A lysine on a helix of NrdH-redoxin from a Candidatus Diapherotrites archaeon marks the site considered here. Small hydrophobic side chains lie beside it, and a nearby loop presents a second lysine, a glutamate and a valine. The binder is a 121-residue nanobody (VHH), numbered sequentially along its chain and not by an antibody scheme.

Target: MGAIVYSIPNCAKCRAAKALLKRLGVEYEEFDVMADKEKAKEMVEKRRAVRTEDSKEVSLPVLDINGIIVEGFDRAKIEEAVKNTT

Starting binder: EVQLVESGGGLVQAGGFLRLSCELRGSSSPLLFFAWFRQAPGKEREFVAGMDGSTHYAEFVKGRFTISRDNAKSTVYLQMSSLKPEDTAIYFCARYRDVDDISSGERADYWGRGTQVTVSS

Structure prediction before any mutation:
């Protein structure tokens, strides 16, 4: 099992996250949350599970790395999640 | 400071065209989920159109309005055609962090100040 990337077109942070996953050897599926309501809802539910109470920003990408949810591009968290899923 | 800024309103004759814009300023987040609402004098604010992973239009739109977006500019649009005097209202855009029930407006986390559209007969 690899990763899921919830993204949108023309998203620099989404491209950076995909590039990092590829460099780390992690296969991923990508879903455009502007074109797929079921995946948009799935993303929101996963984000809600990890969101702090005071965050008002919508951050992309949202990554699900074998059950570990990372919101936004955070290199350290992504690398840690990949390590912890082996 | 996060702001939604509407523009493009004005006075137009019945049957005419307008293109409204709503720009998200002060945020590094993309404008993902949004809706256009309108409020005529003495009436409640009502849903016009929105996007939540799919596109939605109120029944009264009847194919006359089209929403779109330009993510590079953090801007969304409402292209209005075949305008009628009953379309006269202040038009607002709203942003959402969630996909649930964008048609009510209750879950919007930001609202613009609105842009006036006046359609004369």

All structures and outcomes here are computed predictions, and none has been tested experimentally.

In the starting model, the binder's CDR1 lays Pro30 and Leu32 against target Ile8 and Leu60, and Phe33 against the helix. Asp52 in CDR2 forms a salt bridge with the helix lysine, Lys37. CDR3 reaches from that helix to the target's Lys56 loop. Each step edits the best design so far, called the reference, and is compared with it.

With L32V/F33L, the binder is expected to bind far less tightly. In CDR1, Leu32 covers target Ile8, Met34, Val58 and Leu60, while Phe33 rests on Ala40, Met43 and Val44. Both replacements are smaller, and the variant has no reliable pose. The loop may no longer fill this hydrophobic surface, though the two edits cannot be separated.

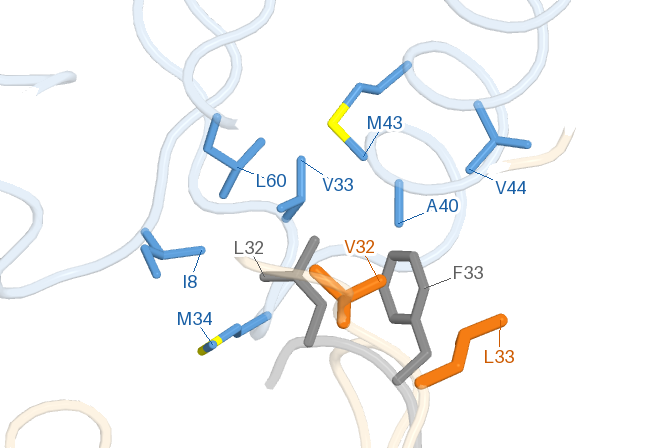
L32V/F33L laid onto the earlier pose near target Ile8, Met34 and Val44, with old side chains gray, new ones orange and target residues blue. The close-ups each come from a single predicted structure, whose polar contacts are dashed; the text goes by what most predictions agree on, which may be fewer bonds.

Judged against the reference, H56K confers improved predicted binding. The binder's His56, in CDR2, only grazes target Lys37, and the lysine replacing it makes no lasting contact. Binder Arg97 also stops packing against target Lys56. The contacts do not explain the gain, but H56K is carried forward.

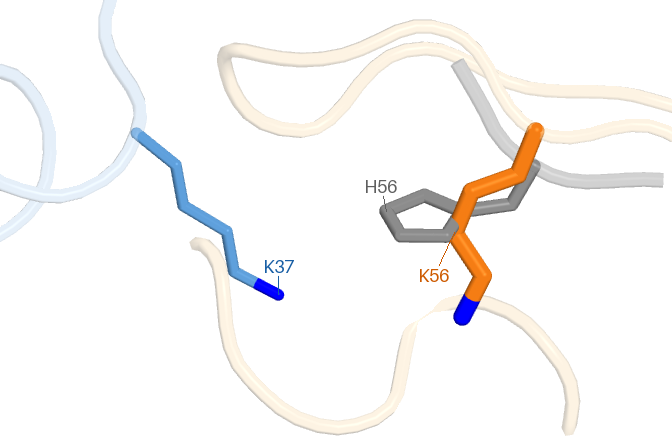
H56K beside target Lys37.

The CDR3 edit Y110W weakens predicted binding. Binder Tyr110 lies against target Lys56, where an aromatic ring suits the long lysine side chain. With tryptophan, the model finds no dependable placement for the binder. The larger ring may fit poorly among its present neighbours, and the reference stays.

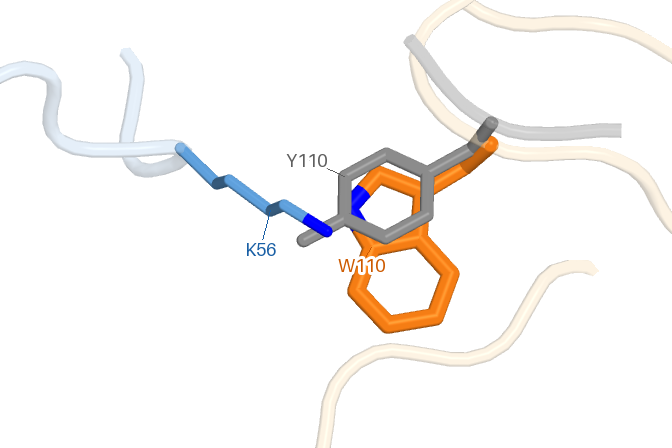
Y110W beside target Lys56.

For D98N, the predicted verdict is a large loss. Asp98 in CDR3 only brushes target Val44 in the reference, although it pairs with Arg48 in the starting model. Asparagine keeps the size and removes the charge, and the pose becomes uncertain. Lost attraction to this basic stretch of the target is a possible cause.

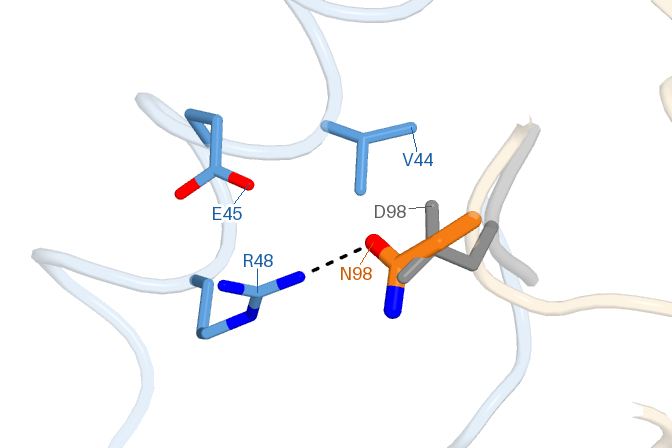
D98N near target Val44, Glu45 and Arg48.

G53L/V99I sharply weakens predicted binding. The backbone of Gly53 in CDR2 hydrogen-bonds to the backbone of target Asp36 and Lys37, and Val99 in CDR3 sits on Lys37, Ala40 and Lys41. No convincing complex remains after the edits. Both add bulk where the binder approaches closely, so either could crowd the helix.

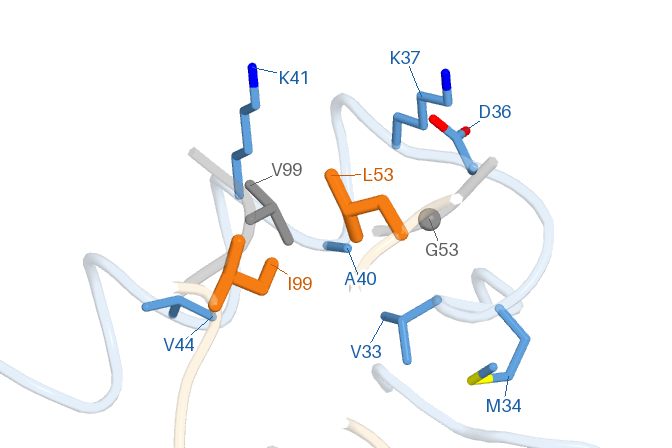
G53L/V99I near target Asp36, Lys37, Ala40 and Lys41.

With S54F, the binder is expected to bind much less tightly. Ser54 in CDR2 makes only glancing contact with target Met34 and Lys37, and the phenylalanine variant has no settled pose. A light contact need not mean spare room: a ring here may obstruct the close approach of CDR2.

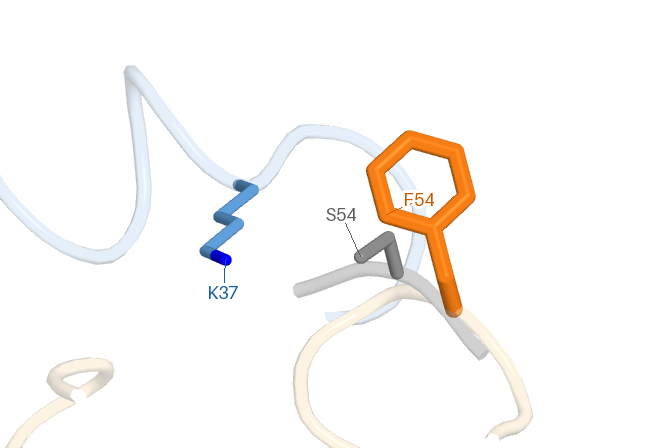
S54F beside target Lys37.

Judged against the reference, D52Q/V99W confers greatly diminished predicted binding. Binder Asp52 packs against target Lys37 and pairs with its charge, which neutral glutamine cannot do. Tryptophan puts a large ring where binder Val99 meets Lys37, Ala40 and Lys41. The model cannot place this variant reliably, and lost charge, crowding or both could be responsible.

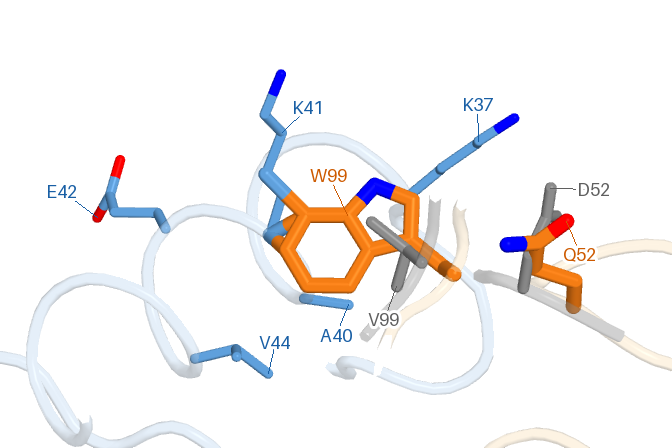
D52Q/V99W near target Lys37, Ala40, Lys41 and Val44.

The CDR3 pair R97I/D98N strengthens predicted binding and is carried forward. Binder Arg97 hydrogen-bonds with target Arg47 and Ser55 and touches Val58, but it also brings a positive charge close to Arg51. Ile97 instead packs against Val44, Lys56 and Val58, while binder Asn98 settles on Lys41. CDR1 adjusts too: Pro30 gains target Val58, Leu32 leaves Leu60, and Phe33 moves from Met43 and Val44 to Met34 and Lys37.

Since D98N alone is a large predicted loss, the gain probably depends on Ile97, alone or together with Asn98. It plausibly trades charge repulsion for hydrophobic packing.

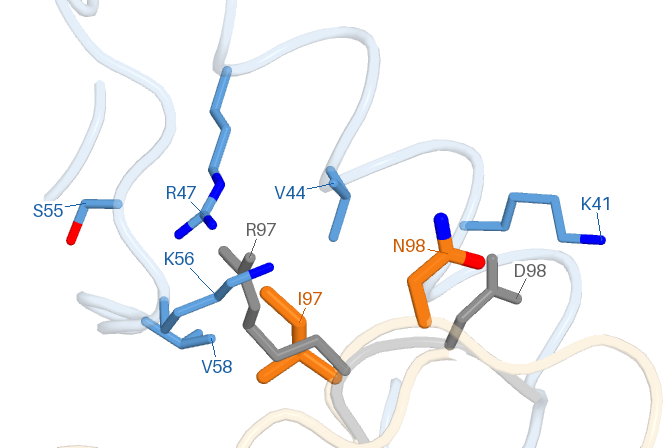
R97I/D98N, with the old binder laid onto the new pose, near target Lys41, Val44, Lys56 and Val58.

For S29Y/N98W, the predicted verdict is a loss. Ser29 in CDR1 hydrogen-bonds to the backbone of target Val58, whereas tyrosine packs on Met43, Val58 and Leu60 without that bond. Binder Trp98 spreads beyond Lys41 to Lys37, Ala40 and Val44. The pose shifts, giving binder Arg95 a salt bridge to target Glu57 but pulling Pro30 and Leu32 off Val58 and Phe33 off Met34. The added packing apparently fails to make up for the disturbed CDR1.

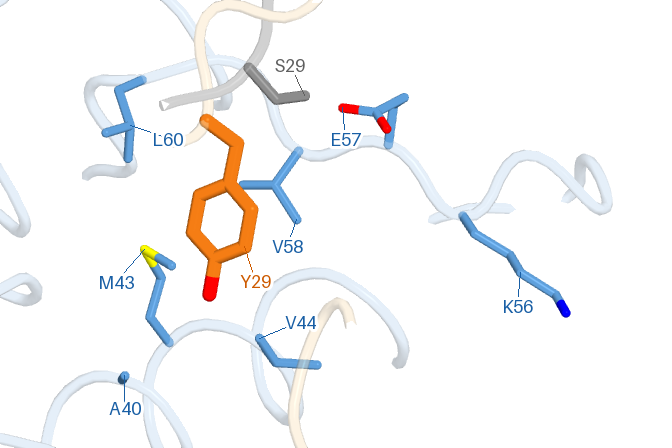
S29Y near target Met43, Val58 and Leu60.

L32I/D52S greatly weakens predicted binding. Binder Leu32 now rests on target Val58, and isoleucine moves its branch point closer to the backbone. Serine removes the charge with which binder Asp52 holds Lys37. No trustworthy pose results. The broken salt bridge is a reasonable suspect, but the change in CDR1 may contribute.

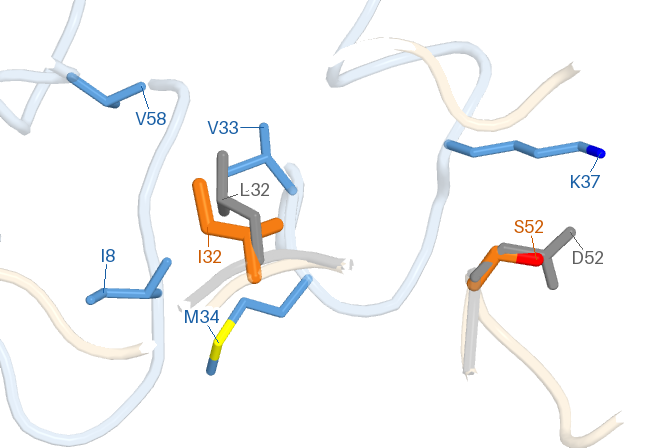
L32I/D52S laid onto the earlier pose near target Lys37 and Val58.

With D109E, the binder is expected to bind less tightly. Asp109 in CDR3 packs against target Lys56. Glutamate keeps that contact and adds a backbone hydrogen bond to it, but binder Ile97 loses its own contact with Lys56. The longer acid may disturb how CDR3 gathers around the lysine.

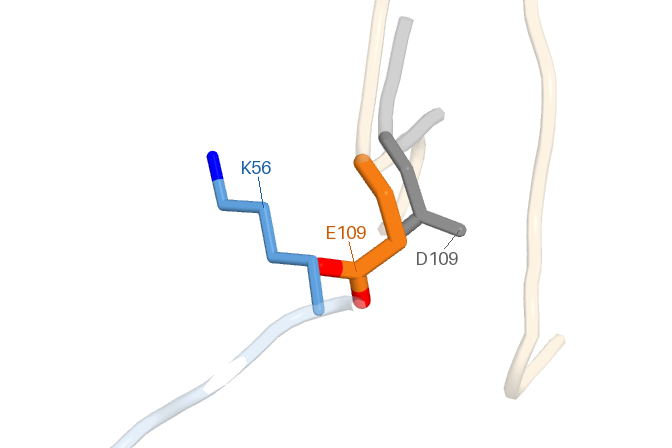
D109E beside target Lys56.

Judged against the reference, D100T confers diminished predicted binding. Asp100 in CDR3 forms a salt bridge with target Lys41, and its backbone hydrogen-bonds to Lys37. Threonine keeps the backbone bond but offers Lys41 only a neutral hydrogen bond. With nothing else changing in the contacts, the negative charge appears to be what matters.

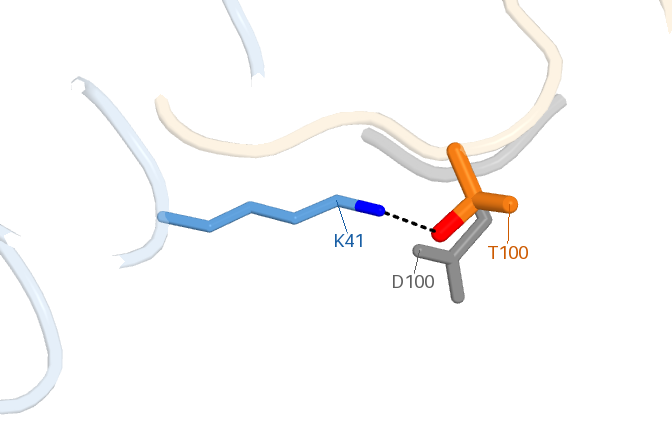
D100T beside target Lys41.

The CDR1 edit S27T leaves predicted binding about as it is. Binder Ser27 is only just in contact with target Glu57, and threonine forms a hydrogen bond to it. Such a bond at the rim probably competes with water and adds little. The reference keeps serine.

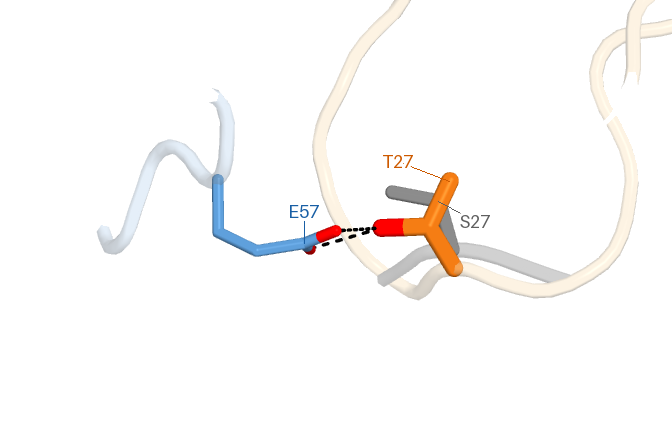
S27T beside target Glu57.

For S29Q, the predicted verdict is a large loss. Binder Ser29 packs on target Val58 and hydrogen-bonds to its backbone. Glutamine can also form hydrogen bonds, yet the variant has no well-defined pose. Its polar group probably reaches too far for a spot that suits a short hydroxyl side chain.

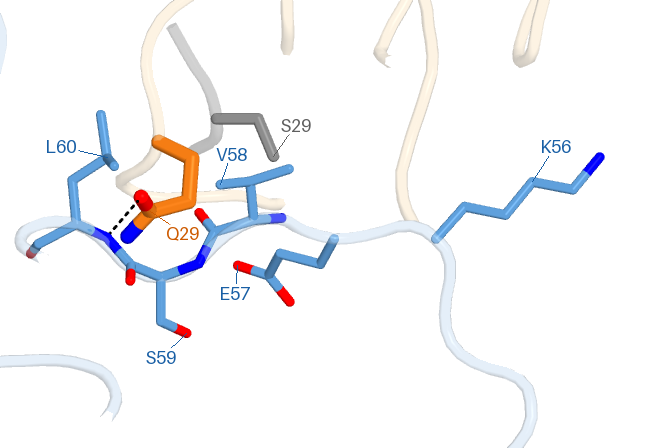
S29Q near target Lys56, Glu57 and Val58.

F33M/Y110Q strongly weakens predicted binding. Binder Phe33 lies across target Met34, Lys37 and Ala40, and binder Tyr110 lies against Lys56. Both flat rings give way to flexible chains, and the model loses a clear placement. Reduced packing is the likely cause, though its share at each position is unknown.

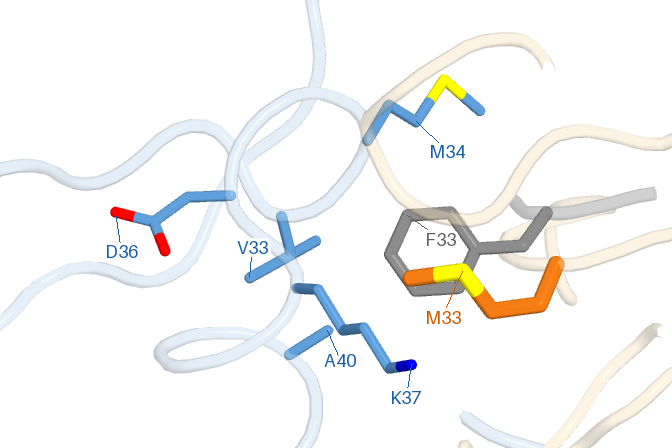
F33M near target Met34, Lys37 and Ala40.

With Y110W on the present reference, the binder is expected to bind more tightly, and the edit is kept. Binder Tyr110 touches target Lys56, while the broader tryptophan covers Glu57 as well. Binder Ser29 shifts its packing from Val58 to Glu57, and Leu32 leaves Val58. The same edit is a predicted loss before R97I/D98N, which is the only difference between the two backgrounds. That pair may arrange CDR3 so that the larger ring fits.

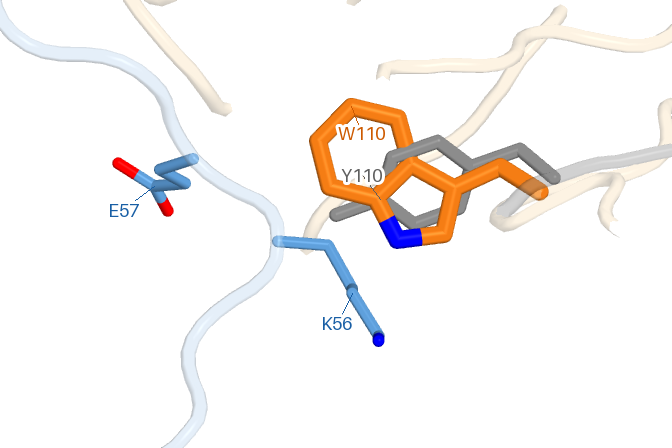
Y110W beside target Lys56 and Glu57.

Judged against the reference, F34V/R107E confers improved predicted binding and is carried forward. Neither binder position, 34 in CDR1 or 107 in CDR3, touches the target consistently before or after. The only new feature is that binder Asp100 comes near the like-charged target Glu38, so the contacts do not account for the gain. A more negative CDR3 may suit the lysine-rich site, or Val34 may alter the binder's internal packing.

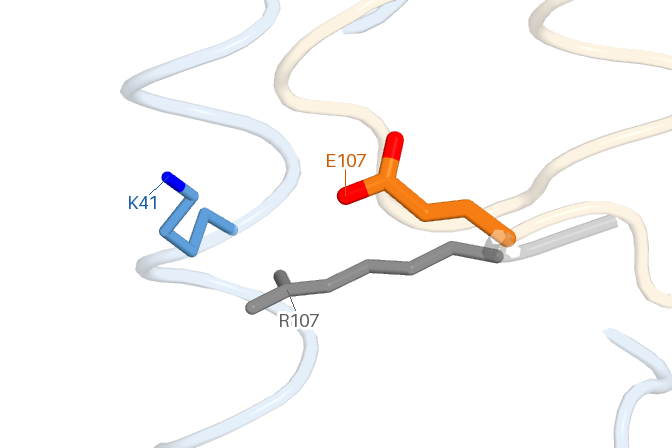
R107E shown with target Lys41.

The pair S29V/D109Y, in CDR1 and CDR3, greatly weakens predicted binding. Binder Ser29 touches target Glu57 and hydrogen-bonds to the Val58 backbone, and binder Asp109 now forms a salt bridge with Lys56. Valine lacks the hydroxyl and tyrosine lacks the charge. The variant cannot be placed with confidence, and either loss could loosen the hold on this target loop.

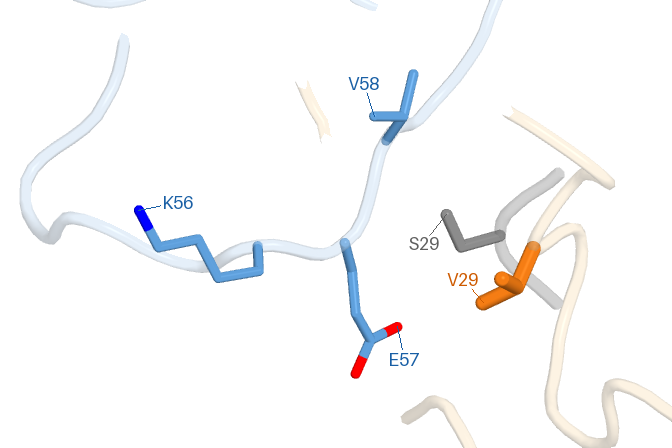
S29V laid onto the earlier pose near target Lys56, Glu57 and Val58.

For F33A, the predicted verdict is a large loss. Binder Phe33 packs against target Met34, Lys37 and Ala40, and a methyl group is unlikely to span that surface. No credible pose remains. Because this edit stands alone, it gives direct support to the value of a large side chain here.

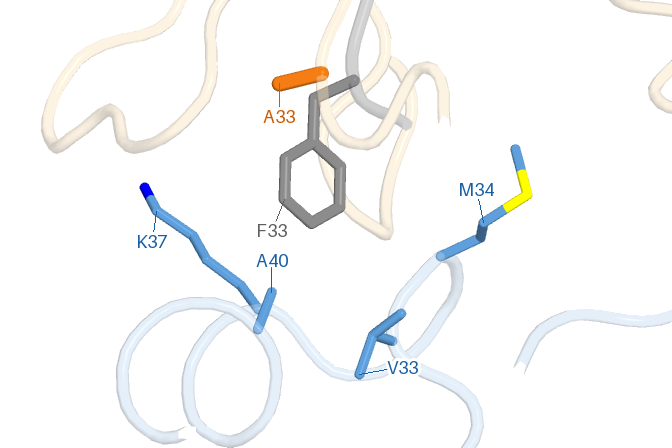
F33A near target Val33, Met34, Lys37 and Ala40.

The best design overall carries F34V/H56K/R97I/D98N/R107E/Y110W. It has a confidently modelled interface and is predicted to bind far better than the start.

Final binder: EVQLVESGGGLVQAGGFLRLSCELRGSSSPLLFVAWFRQAPGKEREFVAGMDGSTKYAEFVKGRFTISRDNAKSTVYLQMSSLKPEDTAIYFCARYINVDDISSGEEADWWGRGTQVTVSS

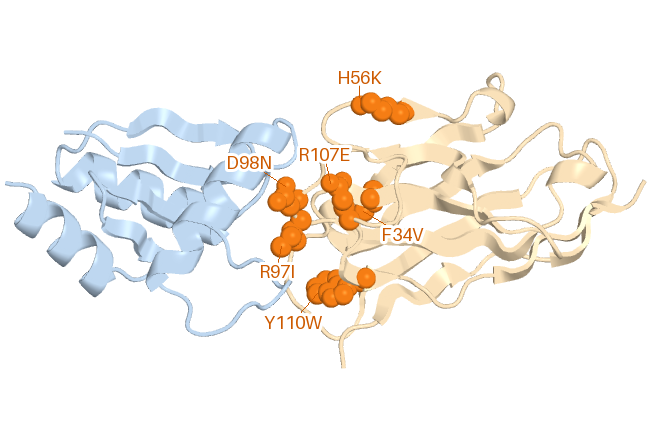
The whole final complex, with the target pale blue, the binder pale orange and the side chains that differ from the start as orange spheres.

Against this target, the predictions favor short acidic side chains facing its lysines, with well-fitted hydrophobic packing between them. Binder Asp52 pairs with Lys37, Asp100 with Lys41 and Asp109 with Lys56. Threonine at 100 and the longer glutamate at 109 each fare worse, while Asp52 is only ever replaced alongside another edit.

For packing, the models favor phenylalanine at binder position 33 over target Met34, Lys37 and Ala40, and isoleucine at 97, together with Asn98, over Val44 and Val58. Tryptophan at 110 suits target Lys56 and Glu57 once that pair is present. Binder position 29 does best as serine, bonded to the Val58 backbone. Pro30, Asn71 and Arg95 of the binder also make contacts but are untested.

The predictions argue against shrinking binder Phe33, enlarging Ser29 or Ser54, and probably adding bulk at Gly53 or Val99 or keeping a positive charge at 97 near target Arg51. They also suggest judging each edit in its own background, since a new contact does not always bring a gain and the same substitution can go either way.